Side-chain replacements in an antibody Fv modelled against a mycobacterial anti-sigma factor antagonist

A helical asparagine, touched by two light-chain residues, lay within the site on the target, an anti-sigma factor antagonist from Mycobacteriaceae. Every structure here was computed, and every binding outcome was inferred from those models rather than measured.

Target: MDGQLCTENWVGRVAVVAASGDLDMLTAPQLRDAVQAALAKDPTGLIVDLTSVEFLGSAGMQVLMETHNQTDGAQTRFAVVADGPATSRPLKITGIADLIDLFSSLDDALGNLTA

Starting Fv: VH: EVQLQESGPSLVKPSQTLSLTCSVTGDSSRRRSWSWIRKFPGNKLEYMGYITKKDKAFYHPSLKSRISITRDTSKNQYYLQLNSVTTEDTATYYCARLSGEYWGQGTSVTVSS VL: DIVLTQSPATLSVTPGDSVSLSCRASQSDGLVVHWYQQKSHESPRLLIKYSSRLNSGIPSRFSGSGSGTDFTLSINSVETEDFGMYFCQQMHMLLYTFGGGTKLEIK

Predicted starting complex, target first:
Amino acid sequence: MDGQLCTENWVGRVAVVAASGDLDMLTAPQLRDAVQAALAKDPTGLIVDLTSVEFLGSAGMQVLMETHNQTDGAQTRFAVVADGPATSRPLKITGIADLIDLFSSLDDALGNLTA
Amino acid sequence: EVQLQESGPSLVKPSQTLSLTCSVTGDSSRRRSWSWIRKFPGNKLEYMGYITKKDKAFYHPSLKSRISITRDTSKNQYYLQLNSVTTEDTATYYCARLSGEYWGQGTSVTVSS
Amino acid sequence: DIVLTQSPATLSVTPGDSVSLSCRASQSDGLVVHWYQQKSHESPRLLIKYSSRLNSGIPSRFSGSGSGTDFTLSINSVETEDFGMYFCQQMHMLLYTFGGGTKLEIK
């Protein structure tokens, strides 16, 4: 019933993959699959929205790192939305926030990627 | 087409600083991250570190006290400095795009008296 | 820190043989690896991305598989141009490391 971890939405040519619940070793593959499905459609930008994520483990952070590396070699811009102790804090503490484009809201991320 | 070219000295004396330059052509984007990797005699590779589009550098822990990676975006150039070299730093040095799809040709550096 | 152990260190084969090269991580489920080929006097060449995705322009006789801590590069019917060094590389968080390599040589 609440088994759908990720949803895909579009704002123009920017794909938005929103995740929810826990991102750990068991569930991170669903995020990876959703990101890959979105990238296969050749967006100009990809946003991973973690607003509804309650736990961001190392496996989830690894998916974000992989996505950054993939988009860094391509034309697609990549951003992450995270605002809260479960998501943005782990990204800042680990130093991943120094690598990726991190925004506190979807509107800010969209504004950056569509400018 | 993206092309990378390493340049710098081929011979460096122990205790000196090794300085290498990576020149990039054919890159139509400024939002790239770039790496330095080296290959030792005996065919072992070491990922030395990389610099991000945010000008933040990340280094292999074993090198952190003596490595610096910087860039000059106006010249589309990326730099490696490795301080206090020893003969164990003798290697072929490569620059590469972080994604791993584009590499320079490599430059051989010998550290010897 | 994650250590990547590649085996065997050297693999001697005849052209036409099919082979598998092993990369084992010391820990960390959820890890993915890249595979590179390096021939003498050449730069590394990316073969496989994210454990199983064939890089553009790489012959289909190359394939990658594995998950968890065990990863495999397979070459179906080795050709003479395939001899050289093979490296796996992990990207765990902000630390990137290579395995020790496997030398593929003619028997």
């Amino acid at each position: 019933m609440d088994g759908q971890l990720c949803t895909e939405n579009w704002v123009g040519r920017v794909a938005v993959v929103a995740a929810s619940g826990d991102l750990d070793m068991l569930t991170a593959p669903q995020l990876r699959d959703a990101v890959q499905a979105a990238l296969a459609k050749d967006p100009t930008g990809l946003i991973v929205d973690l607003t509804s994520v309650e736990f961001l483990g190392s496996a989830g952070m690894q998916v974000l790192m992989e996505t950054h590396n993939q988009t860094d070699g391509a034309q697609t811009r990549f951003a992450v939305v995270a605002d809260g102790p479960a998501t943005s804090r782990p990204l800042k503490i680990t130093g991943i926030a120094d690598l990726i484009d991190l925004f506190s809201s979807l509107d800010d991320a969209l504004g950056n990627l569509t400018a | 087409e993206v092309q990378l070219q390493e340049s710098g000295p081929s011979l460096v004396k122990p205790s000196q600083t090794l300085s290498l330059t990576c020149s990039v052509t054919g890159d139509s984007s400024r939002r790239r991250s770039w790496s330095w990797i080296r290959k030792f005699p005996g065919n072992k590779l070491e990922y030395m570190g990389y610099i991000t589009k945010k000008d933040k550098a990340f280094y292999h822990p074993s090198l952190k006290s003596r490595i610096s990676i910087t860039r000059d975006t106006s010249k589309n150039q990326y730099y490696l400095q490795l301080n206090s070299v020893t003969t164990e730093d003798t290697a072929t040095y490569y620059c590469a795009r972080l994604s791993g799809e584009y590499w320079g040709q490599g430059t051989s550096v010998t550290v010897s008296s | 820190d994650i250590v990547l152990t590649q085996s065997p260190a050297t693999l001697s084969v005849t052209p036409g043989d099919s082979v598998s090269l092993s990369c084992r991580a010391s820990q960390s489920d959820g890890l993915v690896v890249h595979w590179y080929q390096q021939k003498s006097h050449e730069s590394p060449r990316l073969l496989i991305k994210y454990s199983s995705r064939l890089n553009s322009g790489i012959p289909s006789r190359f394939s990658g598989s594995g998950s968890g801590t065990d990863f495999t590069l397979s070459i179906n019917s080795v050709e003479t141009e395939d001899f050289g060094m093979y490296f796996c590389q992990q990207m765990h968080m902000l630390l990137y490391t290579f395995g020790g390599g496997t030398k593929l040589e003619i028997k």

Numbering is sequential along each chain. Binder residues are marked HC (heavy chain) or LC (light chain), and unmarked residues are the target's. Each round was compared with the baseline, the best design up to that point.

Round 1. Once HC S33Y, HC S99L and LC Y50H were introduced, the predicted interaction weakened sharply. The backbone of HC S33 had hydrogen-bonded to D72, HC S99 had grazed N69 and G73, and LC Y50 had rested on E66 and Q70. Enlarging both serines may have crowded the interface, but no reliable pose emerged.

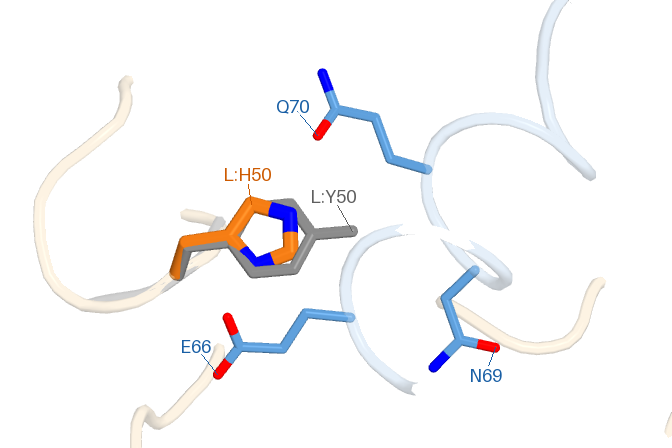
LC Y50H laid onto the earlier pose near E66, N69 and Q70, with old side chains gray, new ones orange and target residues blue. Throughout, dashed lines are the polar contacts of just the one model drawn; the text counts only contacts that most of the models share.

Round 2. Predicted engagement by the HC R97K, HC L98I variant waned. Both original CDR-H3 residues had only brushed the target, around D72. The variant could not be placed confidently, leaving the cost of these conservative replacements unexplained.

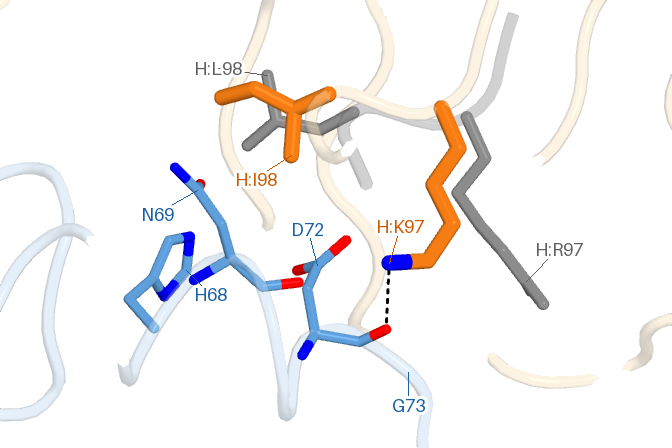
HC R97K and HC L98I near H68, N69, D72 and G73.

Round 3. The binder with HC K56A and HC S99G was a weaker predicted hit than the baseline. Alanine shortened a lysine that had lain against acidic D98, and glycine may have loosened CDR-H3. The pose was too uncertain to test either idea.

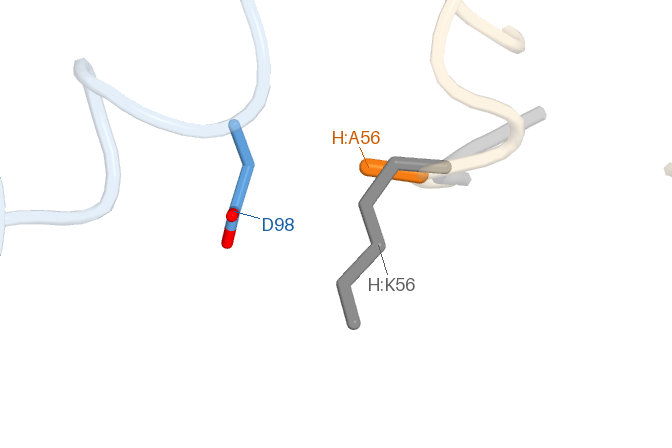
HC K56A beside D98.

Round 4. With HC S33N and LC V32L in place, the modelled interaction weakened. Both replacements added bulk at existing contacts, with D72 and E66 respectively. Space may have been tight there, although again no dependable pose was obtained.

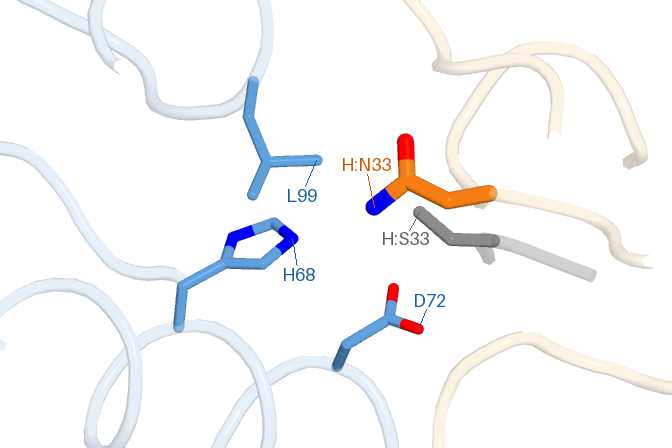
HC S33N near H68, D72 and L99.

Round 5. Computed engagement by the HC K54R, LC Y96G variant fell steeply. HC K54 had hydrogen-bonded to the backbones of A97 and I100, and LC Y96 to N69. Arginine kept the charge but altered its geometry, while glycine removed an entire ring. The new contacts could not be established.

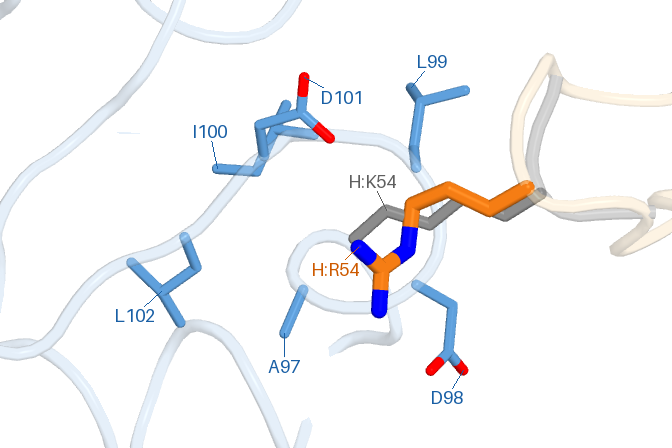
HC K54R beside the stretch from A97 to L102.

Round 6. The binder with LC Y50L and LC H92Y was a much stronger predicted hit and became the baseline. LC L50, in CDR-L2, still packed on E66 and Q70 but gave up the tyrosine's hydrogen bond to the Q70 backbone. LC Y92 lightly touched S58 as well as Q62, and HC R97 gained a bond to the G73 backbone. Leucine may have fitted the aliphatic stems of E66 and Q70 better, but neither replacement was tested alone.

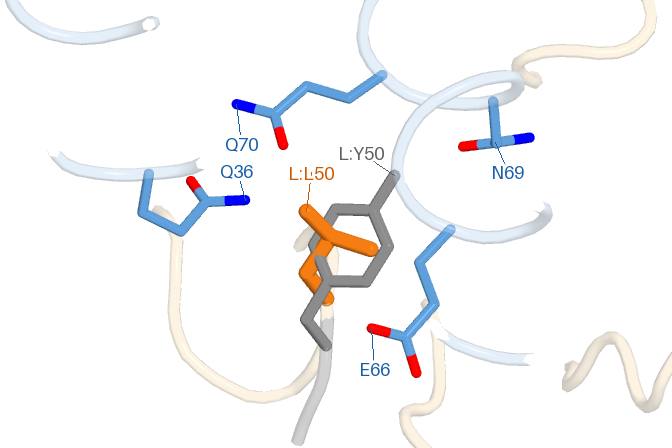
LC Y50L among Q36, E66, N69 and Q70.

Round 7. Once LC V32R and LC L94S were introduced, the predicted interaction weakened. LC R32 kept the E66 contact but approached the like-charged target R32. LC L94, in CDR-L3, had covered M65, G95, I96 and L99, whereas serine only skimmed T94. Repulsion and lost hydrophobic burial were both plausible causes.

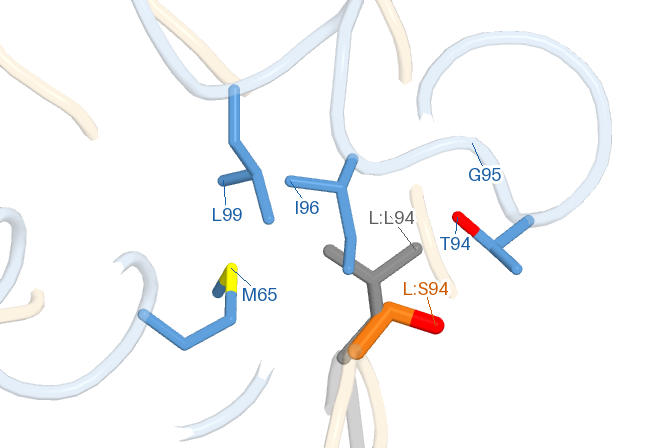
LC L94S near M65, T94, G95, I96 and L99.

Round 8. Predicted engagement by the HC T52S, LC G30Q, LC M93L variant intensified, and all three replacements were carried forward. HC S52 preserved the threonine's contacts with D98 and L99. LC Q30 reached M25 and A59, which glycine had not. LC L93 traded packing on I96 for Q62, keeping M61 and its backbone bond to Q62. HC Y50 and HC F58 also settled onto L99, so broader packing may explain the combined gain.

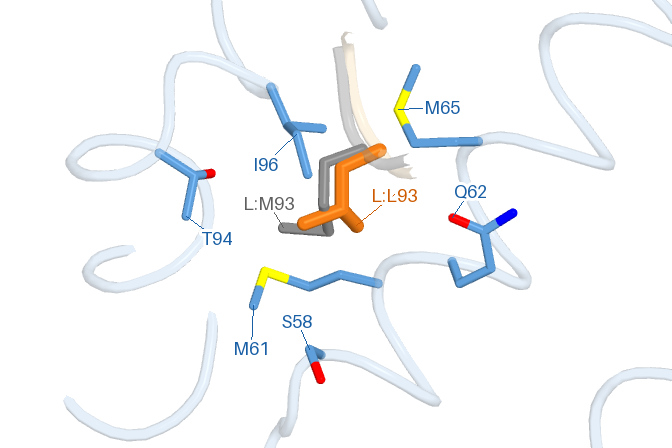
LC M93L among S58, M61, Q62, M65 and I96.

Round 9. The binder with HC K53Y and HC L98H was a far weaker predicted hit. HC Y53, in CDR-H2, lay on H68 and lacked the lysine's salt bridge to D101. HC H98 bonded to N69, as the leucine's backbone had. HC R31 paired with D101 instead, but HC S52 lost D98 and L99, suggesting a costly rearrangement.

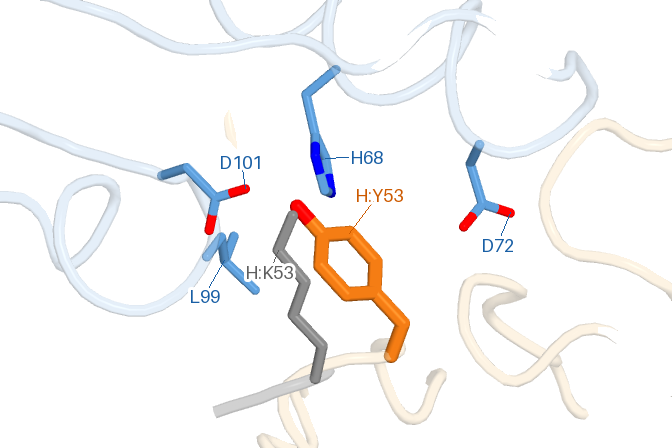
HC K53Y near H68, D72, L99 and D101.

Round 10. After LC L50T and LC L93I were introduced, the modelled interaction weakened greatly. Threonine lost steady contact with E66 and Q70, probably being too short. Isoleucine kept the backbone bond to Q62 but shifted its packing from M61 and Q62 to S58 and I96. LC Y96 also lost its bond to N69.

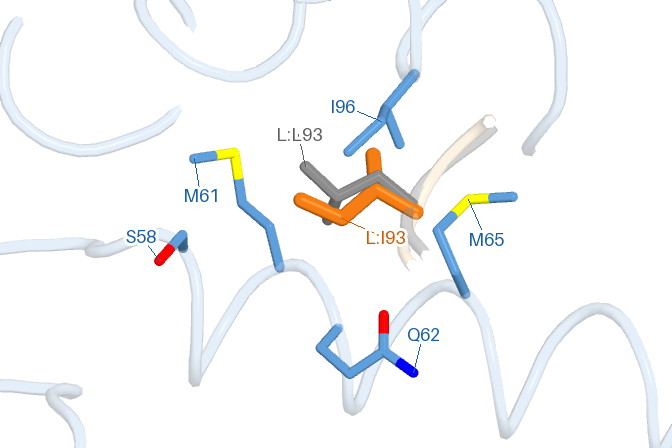
LC L93I near S58, M61, Q62, M65 and I96.

Round 11. Predicted engagement by the HC R32S, LC L94I, LC Y96F variant persisted about unchanged, and the baseline stood. Serine gave up bonds to the D72 and A74 backbones, isoleucine kept I96 and L99 but not G95, and phenylalanine could not hydrogen-bond to N69. The lost bonds were apparently dispensable, or offset by new contacts such as HC F58 on G95.

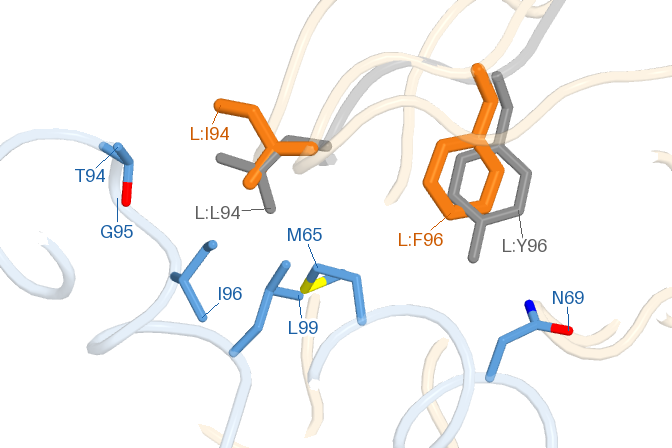
LC L94I and LC Y96F near M65, N69, G95, I96 and L99.

Round 12. The binder with HC Y50P, LC L50G and LC R53P was a much weaker predicted hit. All three positions lost steady contact: HC Y50 had packed on L99, LC L50 had covered E66 and Q70, and LC R53 had hydrogen-bonded to Q36. Proline and glycine may also have distorted the backbone.

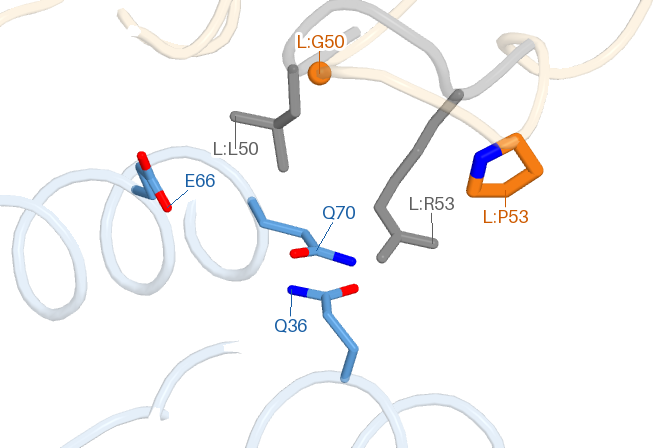
LC L50G and LC R53P near Q36, E66 and Q70.

Round 13. Once HC K53Y, HC K56A and HC L98H were introduced, the predicted interaction weakened, though less than in round 9, which lacked the alanine. HC Y53 now hydrogen-bonded to D101, HC A56 still touched D98, and HC H98 bonded to and packed on N69. These contacts apparently did not repay the lost HC K53 salt bridge and the lost bonds from HC R32 and HC S52.

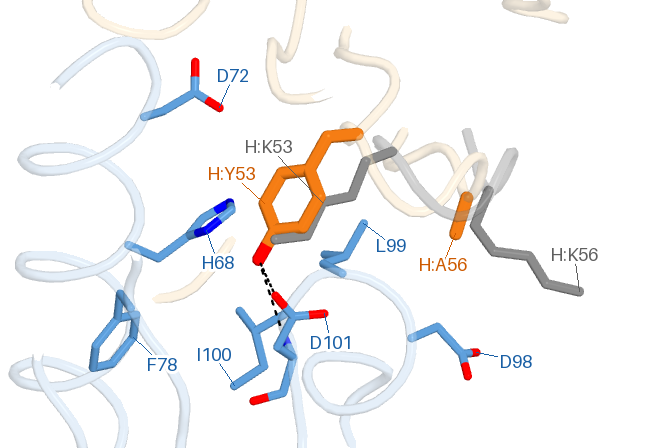
HC K53Y and HC K56A near H68, D98, L99 and D101.

Round 14. Computed engagement by the HC K53Y, LC Q30V variant waned. Valine kept the glutamine's packing on M25 and A59. Tyrosine hydrogen-bonded to D101 and HC R31 again supplied a salt bridge, yet HC S52 once more lost its hold on D98. This recurring pattern implicated HC K53Y, although it was never tested alone.

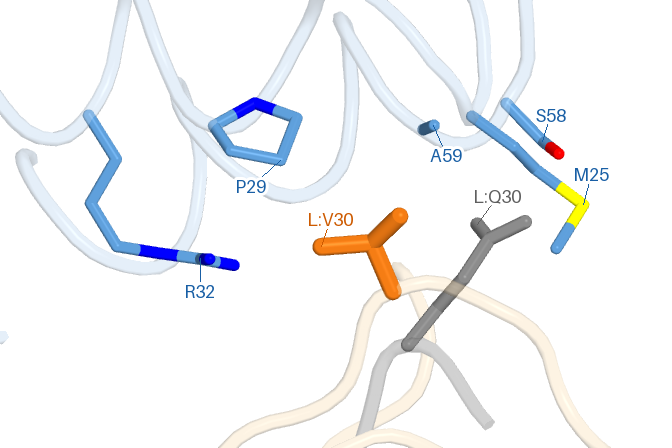
LC Q30V near M25, P29, target R32, S58 and A59.

Round 15. The binder with HC K56F, HC L98D and LC L94I was a far weaker predicted hit. Phenylalanine stayed on D98, while isoleucine kept only I96. HC D98 lost the backbone bond to N69 and sat against the like-charged D72. Since LC L94I had been tolerated in round 11, repulsion was a likely contributor.

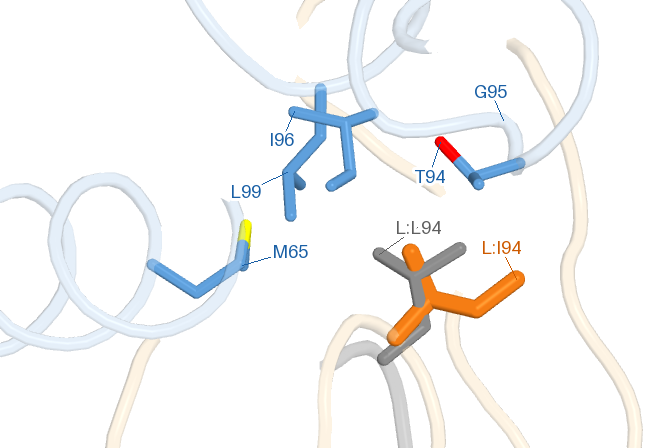
LC L94I near M65, T94, G95, I96 and L99.

The best design was that of round 8, combining HC T52S with LC G30Q, LC Y50L, LC H92Y and LC M93L. Its interface was modelled confidently, and its predicted binding was far better than the starting Fv's.

Final Fv: VH: EVQLQESGPSLVKPSQTLSLTCSVTGDSSRRRSWSWIRKFPGNKLEYMGYISKKDKAFYHPSLKSRISITRDTSKNQYYLQLNSVTTEDTATYYCARLSGEYWGQGTSVTVSS VL: DIVLTQSPATLSVTPGDSVSLSCRASQSDQLVVHWYQQKSHESPRLLIKLSSRLNSGIPSRFSGSGSGTDFTLSINSVETEDFGMYFCQQMYLLLYTFGGGTKLEIK

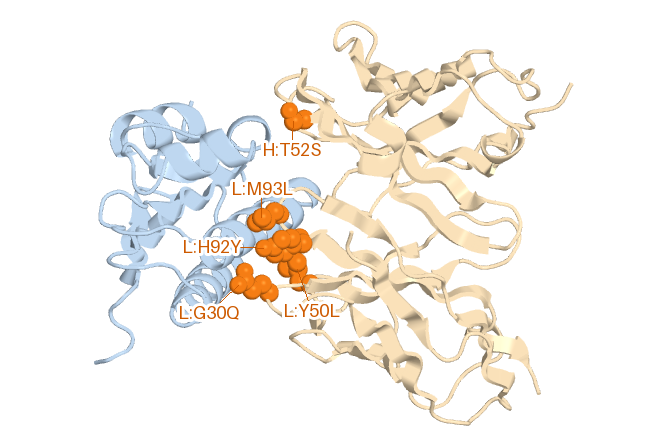
The final complex, with the target pale blue, the binder pale orange and side chains differing from the start as orange spheres.

Because replacements always came in groups, the lessons for single positions remain inferences. On the light chain, the predictions favored leucine at LC 50 against E66 and Q70, accompanied by tyrosine at LC 92. They also favored leucine at LC 93 against M61 and Q62, a branched hydrophobic residue at LC 94 against I96 and L99, and glutamine at LC 30 reaching M25 and A59. On the heavy chain, they favored lysine at HC 53 opposite D101, lysine at HC 54 bonding to the A97 and I100 backbones, and aromatic HC 50 and HC 58 flanking a small HC 52 over L99. N69 drew bonds from both chains, though the one from LC Y96 appeared expendable. The predictions disfavored an acid near D72, arginine near target R32, extra bulk at HC 33, and side chains too small to maintain the packing at LC 50 or LC 94.